A nanobody against the molybdopterin synthase sulfur carrier subunit

A tyrosine projects from a loop of the molybdopterin synthase sulfur carrier subunit of Paenibacillus, offering a binder an aromatic face and a polar hydroxyl. This protein is our target, and the binder is a nanobody. All structures and binding effects here are model predictions, and experiments might show something different.

The target sequence is: MQLRIQLFAGLTEQIGASTIDVSITDRDTELTSAGLMRLLSQKYPQAASLLASSFVAVNQAYADQEQRIHEGDEIAVIPPVSGG

The starting nanobody is: QVQLVESGGGVVQTGDSLMLSCTVSGHISSDYIIGWFRQTPRKQREFVAAILWESGYPIYGNSVKGRFTVSRDNAKNMVYLRMNSLKPEDTAVYFCAVARDPGPGIPDPEKWDYWGQGTQVTVSS

This is the structural model for those sequences.
Amino acid sequence: MQLRIQLFAGLTEQIGASTIDVSITDRDTELTSAGLMRLLSQKYPQAASLLASSFVAVNQAYADQEQRIHEGDEIAVIPPVSGG
Amino acid sequence: QVQLVESGGGVVQTGDSLMLSCTVSGHISSDYIIGWFRQTPRKQREFVAAILWESGYPIYGNSVKGRFTVSRDNAKNMVYLRMNSLKPEDTAVYFCAVARDPGPGIPDPEKWDYWGQGTQVTVSS
Repeated sequence: MQLRIQLFAGLTEQIGASTIDVSITDRDTELTSAGLMRLLSQKYPQAASLLASSFVAVNQAYADQEQRIHEGDEIAVIPPVSGG
Repeated sequence: QVQLVESGGGVVQTGDSLMLSCTVSGHISSDYIIGWFRQTPRKQREFVAAILWESGYPIYGNSVKGRFTVSRDNAKNMVYLRMNSLKPEDTAVYFCAVARDPGPGIPDPEKWDYWGQGTQVTVSS
């Protein structure tokens, strides 16, 4: 599964990009918003604290932790901008 | 400080469209999220839609996605909510609000810092 993720605010600075591409190669893994955020925190440990305070939008809709993510979904990760 | 004034509410028929406006006065930081909640009697305020002020990226509540559009006009310090295909269950007082740092708490009204007085939308069957 290939995901393109839009990043905002301090995440762009800490990760060094405004968009990133993430490949999920485990064929039996169902991915949720919480699962995605765990994977991102592992891949980008320098941003883990800010990611922990961020929320996810899937296809421009607010996504809780249990929201499932499918290939082709538009994904945004939006951090608290005053959290510095 | 920030002040918010909603306008554009009224009485419409099922299937109609209506656009609400929010005039934002005071200093608007690029990191603000500005959005809309709605409330019916005996219910908590429900998140409707929001927009990241700097980027213009919209975020919708699941109950309104596909029918409502949030937008903003930086030059006029305005945020808009265009409501299409209105239903009687959309009847509510609509509030404009600002959050500086809601984090995962976007749907939680207690995470929003400034509120307008609200405008009534009534959708007749």

Numbering runs sequentially along each chain, without an antibody scheme. The tyrosine is target Tyr62, and the site also includes Phe8, Phe55, Ile78 and the C-terminal tail. The nanobody meets it with its three binding loops, CDR1 to CDR3, and some framework. Mutations are always in the nanobody, and each mutant is compared with the parent, the best design so far. They come in pairs, which limits what we can assign to either one.

We begin in CDR2 with leucine 52 to methionine and proline 58 to threonine. Leu52 rests against target Phe8 and Ile78, and Pro58 against target Gln60. The mutant ranks far lower. Thr58 hydrogen-bonds to Gln60, but Met52 loses Phe8, and nanobody Tyr57 shifts from Gln60 to target Ala57. The new bond may be poor compensation for leucine's fit and proline's rigidity.

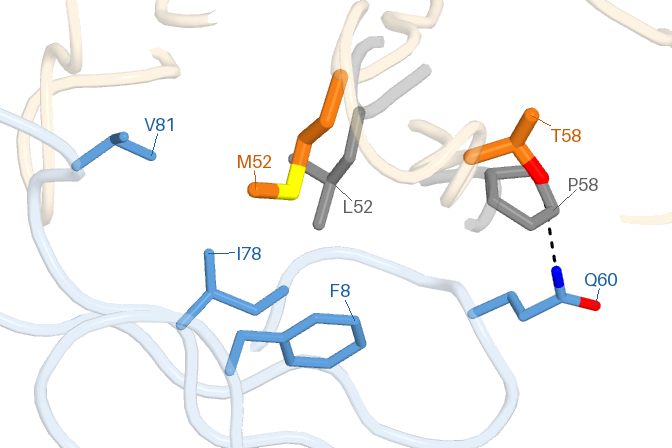
Leucine 52 to methionine and proline 58 to threonine near target Phe8, Gln60 and Ile78, with old side chains gray, new ones orange and target residues blue. Here and below, any dashes link polar atoms that lie close in one sampled model; the text follows the consensus of the predictions, so the two can differ.

Next, leucine 52 to valine is paired with glycine 103 to phenylalanine, where the CDR3 glycine only grazes target Ser53 and Phe55. We get what is expected to be a weaker binder. Phe103 lies against target Phe55 and Pro80, while Val52 hardly reaches Ile78 and misses Phe8, probably because it is too short.

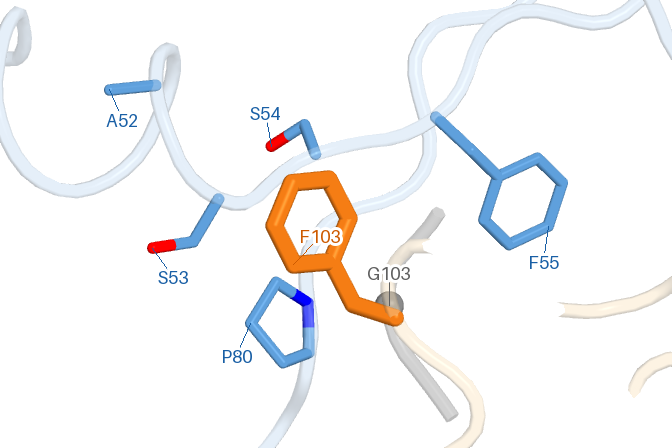
Glycine 103 to phenylalanine near target Ser53, Phe55 and Pro80.

Now take isoleucine 59 to histidine and proline 104 to tyrosine. In CDR2, Ile59 contacts target Phe55, Tyr62 and Ile78; in CDR3, Pro104 touches target Ser53 and hydrogen-bonds to Tyr62 through its backbone. This mutant is far less likely to bind, by the model, and has no reliable pose. A polar histidine may suit the hydrophobic surroundings of position 59 poorly.

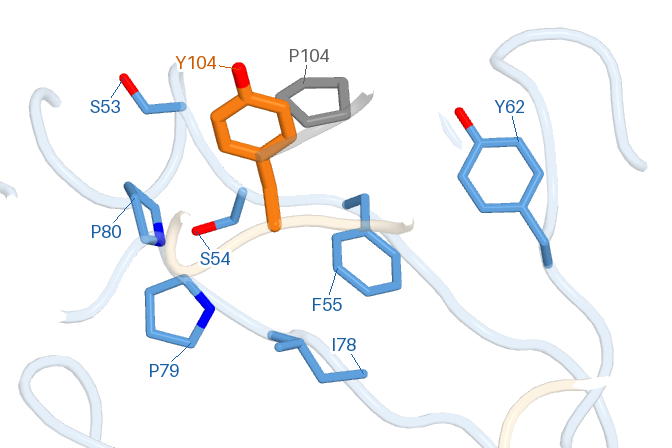
Proline 104 to tyrosine, laid onto the parent's pose, near target Ser53, Phe55 and Tyr62.

Consider tyrosine 57 to asparagine with aspartate 101 to glutamate. Tyr57, in CDR2, spans target Phe8, Gln60, Ala76 and Ile78, and Asp101, in CDR3, meets target Pro80. The pair is predicted to be very damaging. The model cannot place the nanobody with confidence, but exchanging a broad ring for a small amide seems the likelier cause.

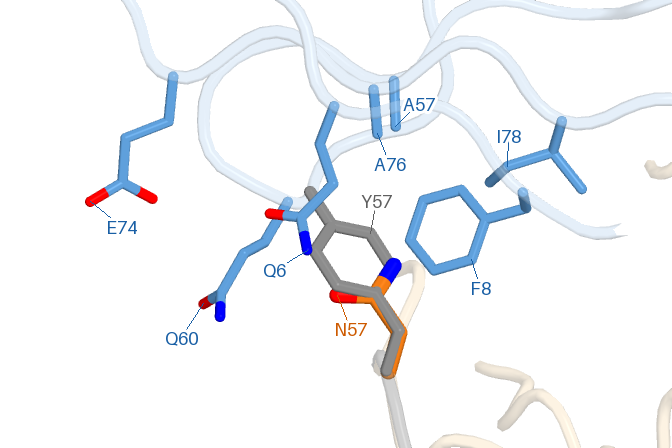
Tyrosine 57 to asparagine near target Phe8, Gln60, Ala76 and Ile78.

Aspartate 31 to glutamine alters a CDR1 contact with target Val81, and isoleucine 59 to lysine alters the contact with Phe55, Tyr62 and Ile78. The mutant comes out far behind in the prediction. Its pose is uncertain, though burying a charge among those target side chains would plausibly be costly.

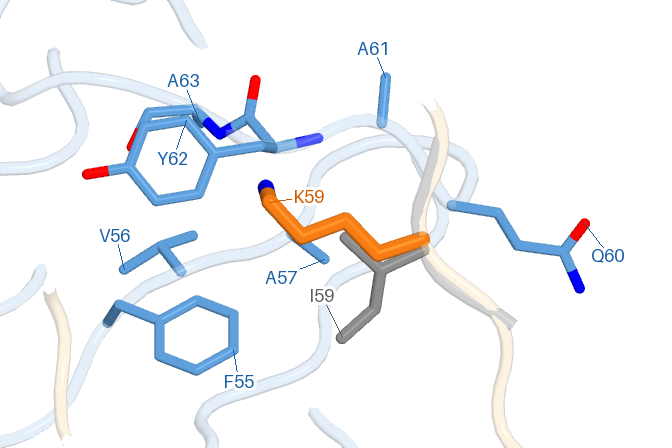
Isoleucine 59 to lysine, laid onto the parent's pose, near target Phe55 and Tyr62.

In CDR3 we have proline 102 to serine and proline 107 to valine. Pro102 has no lasting target contact, while Pro107 leans on target Tyr62. This mutant ranks higher and becomes the parent. Val107 still meets Tyr62 and Ser102 stays free, so the contacts do not explain the gain. Perhaps the loop settles more easily without these prolines.

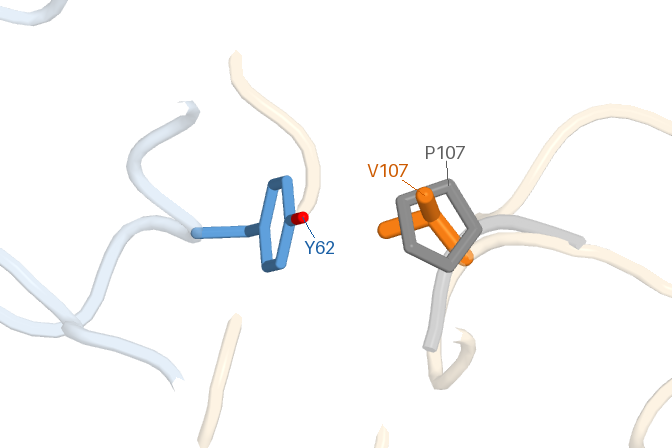
Proline 107 to valine beside target Tyr62.

Tyrosine 57 to serine comes with proline 104 to leucine, replacing the ring over target Phe8 and Ile78 and the proline beside target Ser53 and Tyr62. A much weaker binder is expected. No dependable pose emerges; serine is presumably too small to cover what tyrosine covers.

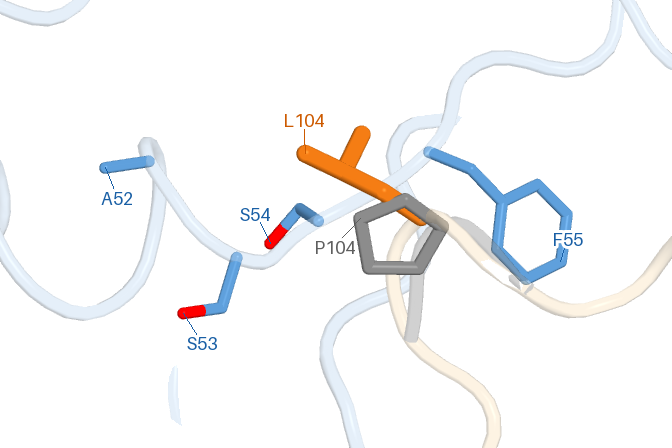
Proline 104 to leucine near target Ala52, Ser53, Ser54 and Phe55.

Another mutant combines tyrosine 57 to threonine, at the same surface, with glycine 103 to alanine, where glycine brushes target Ser53, Phe55 and Pro80. It ranks far lower. Ala103 rests on Phe55 and Pro80, but Thr57 retains only Phe8. Nanobody Ser55 also leaves Phe8, and Pro104 loses its bond to Tyr62. Lost coverage at 57 probably outweighs the added methyl at 103.

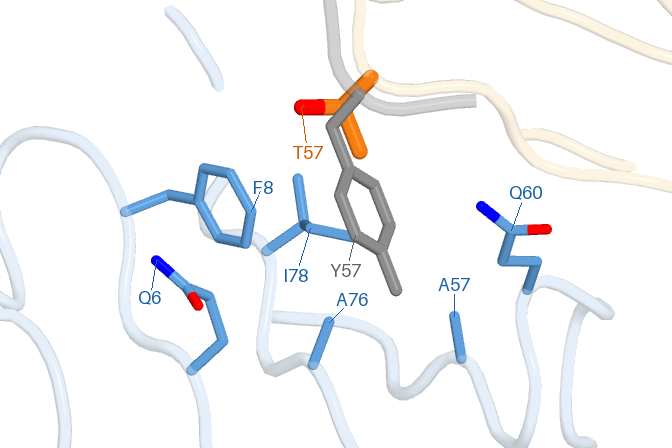
Tyrosine 57 to threonine near target Phe8, Gln60, Ala76 and Ile78.

Serine 102 to valine changes a residue with no steady partner, and isoleucine 106 to threonine changes a CDR3 contact with target Phe55 and Tyr62. By the model, binding becomes less likely. Thr106 keeps both partners, Val102 skims target Phe55 and Pro80, and Pro104 picks up target Ser54. A hydroxyl may be a poorer neighbor for these rings than a hydrocarbon.

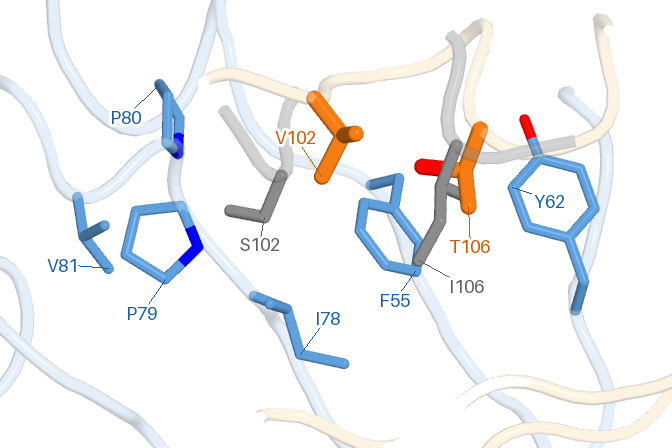
Isoleucine 106 to threonine and serine 102 to valine near target Phe55, Tyr62 and Pro80.

With leucine 52 to phenylalanine and proline 104 to isoleucine, we revisit the leucine on target Phe8 and Ile78 and the proline at target Ser53 and Tyr62. The prediction puts this mutant behind. Ile104 trades the Tyr62 bond for a backbone bond to Ser53, and nanobody Asp101 bonds to the target Val81 backbone. However, Phe52 and nanobody Ser55 both lose Phe8, and Tyr57 loses target Gln60. Every replacement of Leu52 has missed Phe8, suggesting that its shape matters.

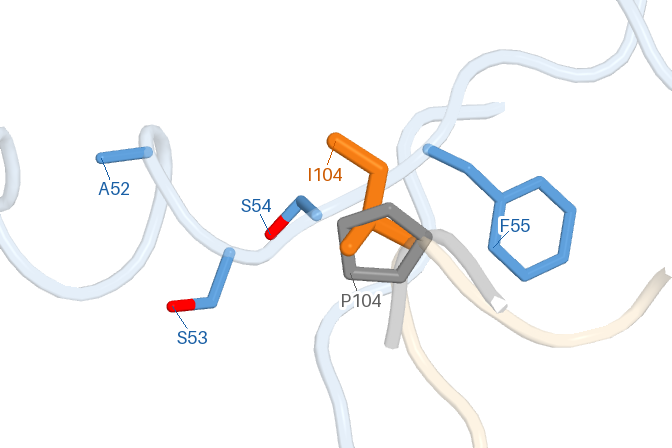
Proline 104 to isoleucine near target Ala52, Ser53, Ser54 and Phe55.

Proline 104 to phenylalanine is next, alongside isoleucine 106 to valine, at the contact with target Phe55 and Tyr62. The pair is predicted to be tolerated, ranking about level, and the parent stays. Phe104 touches target Ser53 without the Tyr62 bond, and Val106 keeps both rings. Pro104 thus seems dispensable, which points to the accompanying mutations in the earlier losses, without proving the case.

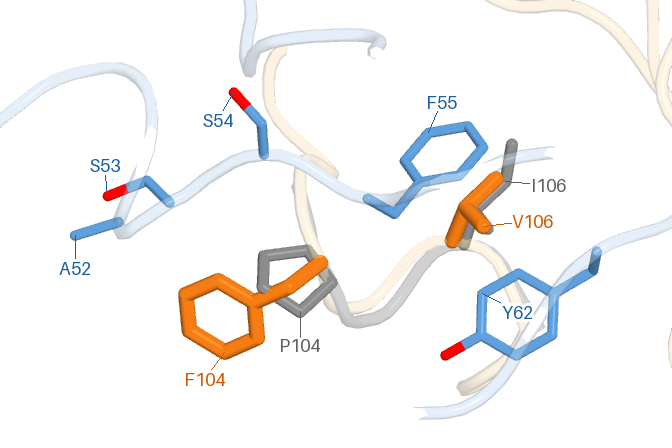
Proline 104 to phenylalanine and isoleucine 106 to valine near target Ser53, Phe55 and Tyr62.

Elsewhere in CDR3 are arginine 100 to leucine and glycine 105 to aspartate. Arg100 lightly touches target Val81 and Ser82, and Gly105 has no stable contact. The mutant is expected to be a stronger binder, and we carry both mutations forward. Leu100 brushes the target tail from Val81 to Gly84, Asp105 grazes Tyr62, and nanobody Ser30 gains hydrogen bonds to the backbone of Ser82 and Gly84. Removing the long, charged arginine may let the tail lie closer.

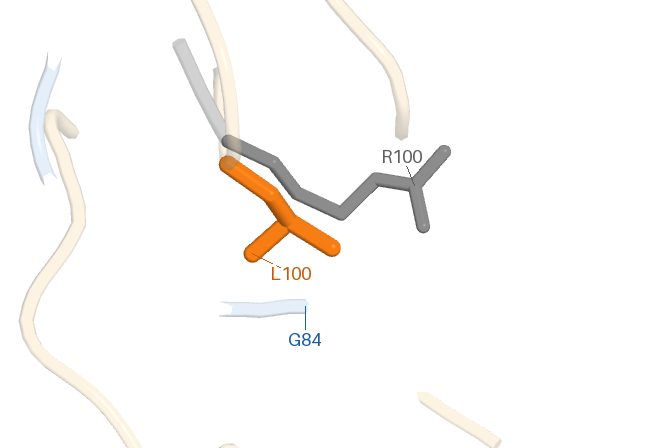
Arginine 100 to leucine near target Gly84.

Now pair tyrosine 57 to leucine, over target Phe8, Gln60, Ala76 and Ile78, with glycine 103 to asparagine, at the edge of target Phe55. This ranks lower. Leu57 holds only Phe8 and Ile78, and Asn103 makes glancing contacts. Nanobody Asp101 and Ser102 form hydrogen bonds to the tail, but Ser30 loses its own and Pro58 leaves Gln60. Leucine seems to replace part of tyrosine's hydrophobic surface without matching its reach.

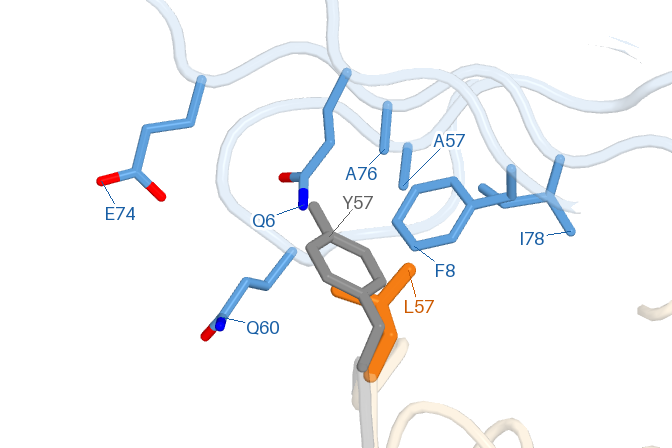
Tyrosine 57 to leucine near target Phe8, Gln60, Ala76 and Ile78.

Tyrosine 57 to alanine and proline 58 to serine change neighbors that both touch target Gln60. The prediction places the mutant far behind. Ala57 reaches only target Phe8, Ser58 scarcely meets Gln60, and Leu52 loses Phe8. Ser102 bonds to the target Val81 backbone, while Ser30's tail bonds disappear. The ring at 57 may support adjacent packing as well as its own.

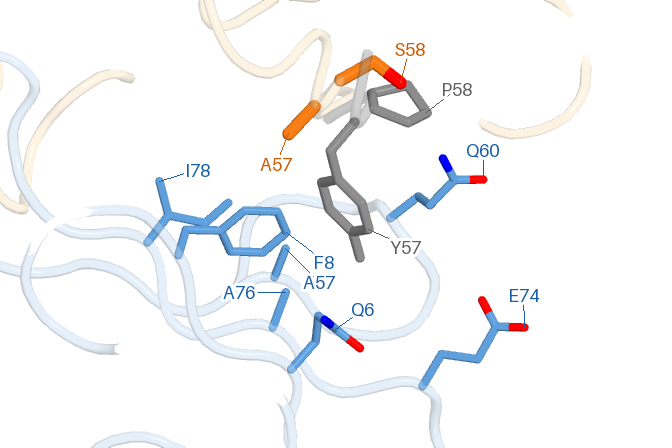
Tyrosine 57 to alanine and proline 58 to serine near target Phe8, Gln60 and Ile78.

Serine 29 to phenylalanine changes a CDR1 residue with no steady target contact, and serine 55 to alanine changes a CDR2 residue against target Phe8. Together they are predicted to be advantageous, giving a new parent. Ala55 stays on Phe8, and Phe29 finds no lasting partner. Ser30's tail bonds give way to a bond from the Leu100 backbone to target Ser82. Alanine may suit the aromatic ring better than serine, although Phe29 could contribute indirectly.

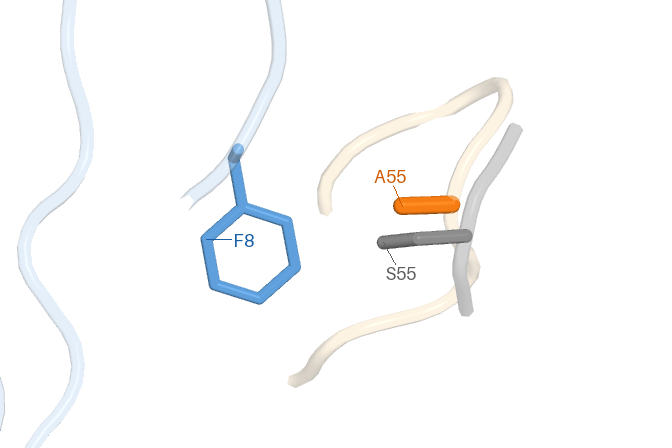
Serine 55 to alanine beside target Phe8.

Proline 58 to threonine returns, at target Gln60, with isoleucine 106 to tyrosine, at target Phe55 and Tyr62. This mutant is much less likely to bind, by the model. Thr58 hydrogen-bonds to Gln60 and Tyr106 touches both rings. Nanobody Ile33 gains target Val81, but Ser30 and Asp31 lose their tail contacts, and Tyr57 loses a hydrogen bond the parent makes to target Glu74. Either added bulk or the missing proline could be shifting the fit.

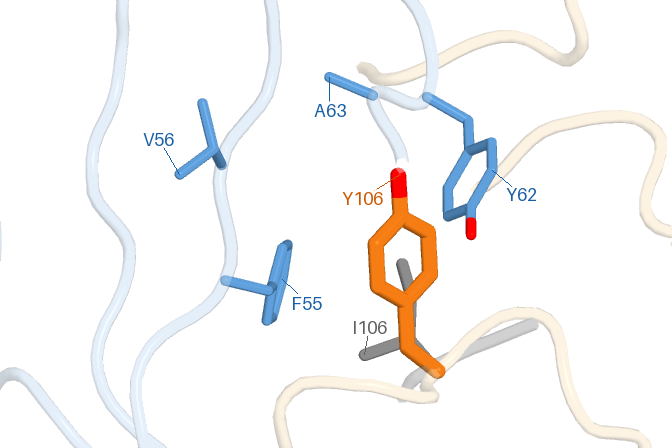
Isoleucine 106 to tyrosine near target Phe55 and Tyr62.

Leucine 100 to phenylalanine, where the backbone bonds to target Ser82, joins isoleucine 106 to tryptophan, against target Phe55 and Tyr62. The mutant ranks far lower. Phe100 adds a backbone bond to target Val81 and Trp106 keeps both rings, yet Ser30 leaves Ser82 and framework Asn62 loses its bond to the backbone of target Tyr62. Tryptophan, like tyrosine, may be too large here.

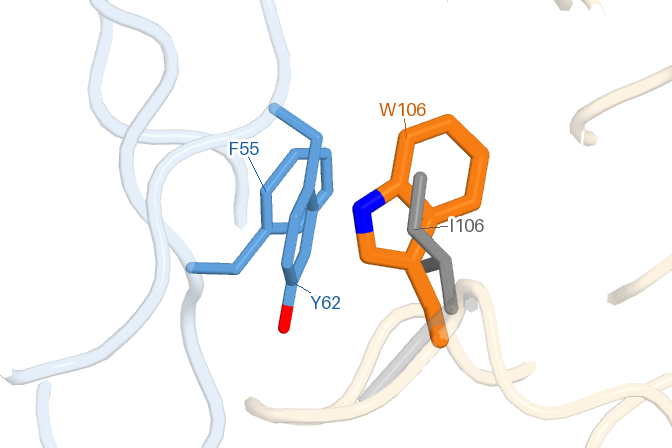
Isoleucine 106 to tryptophan near target Phe55 and Tyr62.

The best design therefore carries Phe29, Ala55, Leu100, Ser102, Asp105 and Val107. It ranks far higher than the start, and its interface is predicted with confidence.

Its sequence is: QVQLVESGGGVVQTGDSLMLSCTVSGHIFSDYIIGWFRQTPRKQREFVAAILWEAGYPIYGNSVKGRFTVSRDNAKNMVYLRMNSLKPEDTAVYFCAVALDSGPDIVDPEKWDYWGQGTQVTVSS

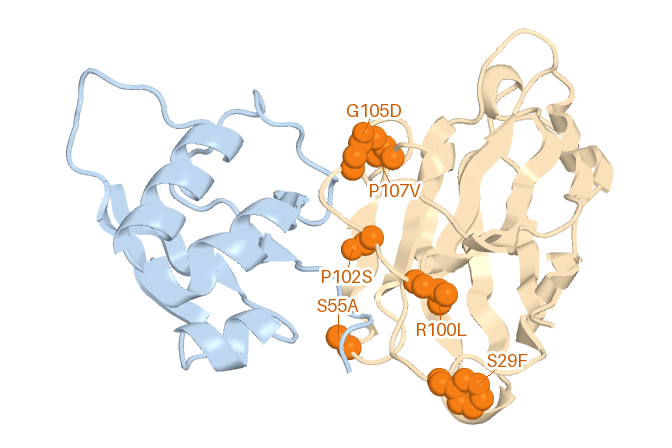
The final complex, with the target pale blue, the nanobody pale orange and side chains that differ from the start as orange spheres.

For this target, the predictions favor close hydrophobic cover of Phe8, Phe55, Tyr62 and Ile78. On the nanobody, that means leucine at 52, isoleucine at 59 and a broad tyrosine at 57, which also hydrogen-bonds to target Glu74. Position 106 appears to suit a modest branched hydrocarbon, isoleucine or valine, while alanine at 55 and valine at 107 fit against target Phe8 and Tyr62, respectively. Framework Tyr60 pairs its backbone with target Gln60 and Tyr62, framework Asn62 and Lys65 bond to the same loop, and Ser30, Asp31 and Leu100 meet the tail.

With the caution that every mutation had a partner, the predictions favor keeping Pro58 and Gly103, and avoiding smaller residues at 57, polar or charged ones at 59, and polar or large aromatic ones at 106. They give little reason to trade packing on the hydrophobic patch for an extra hydrogen bond.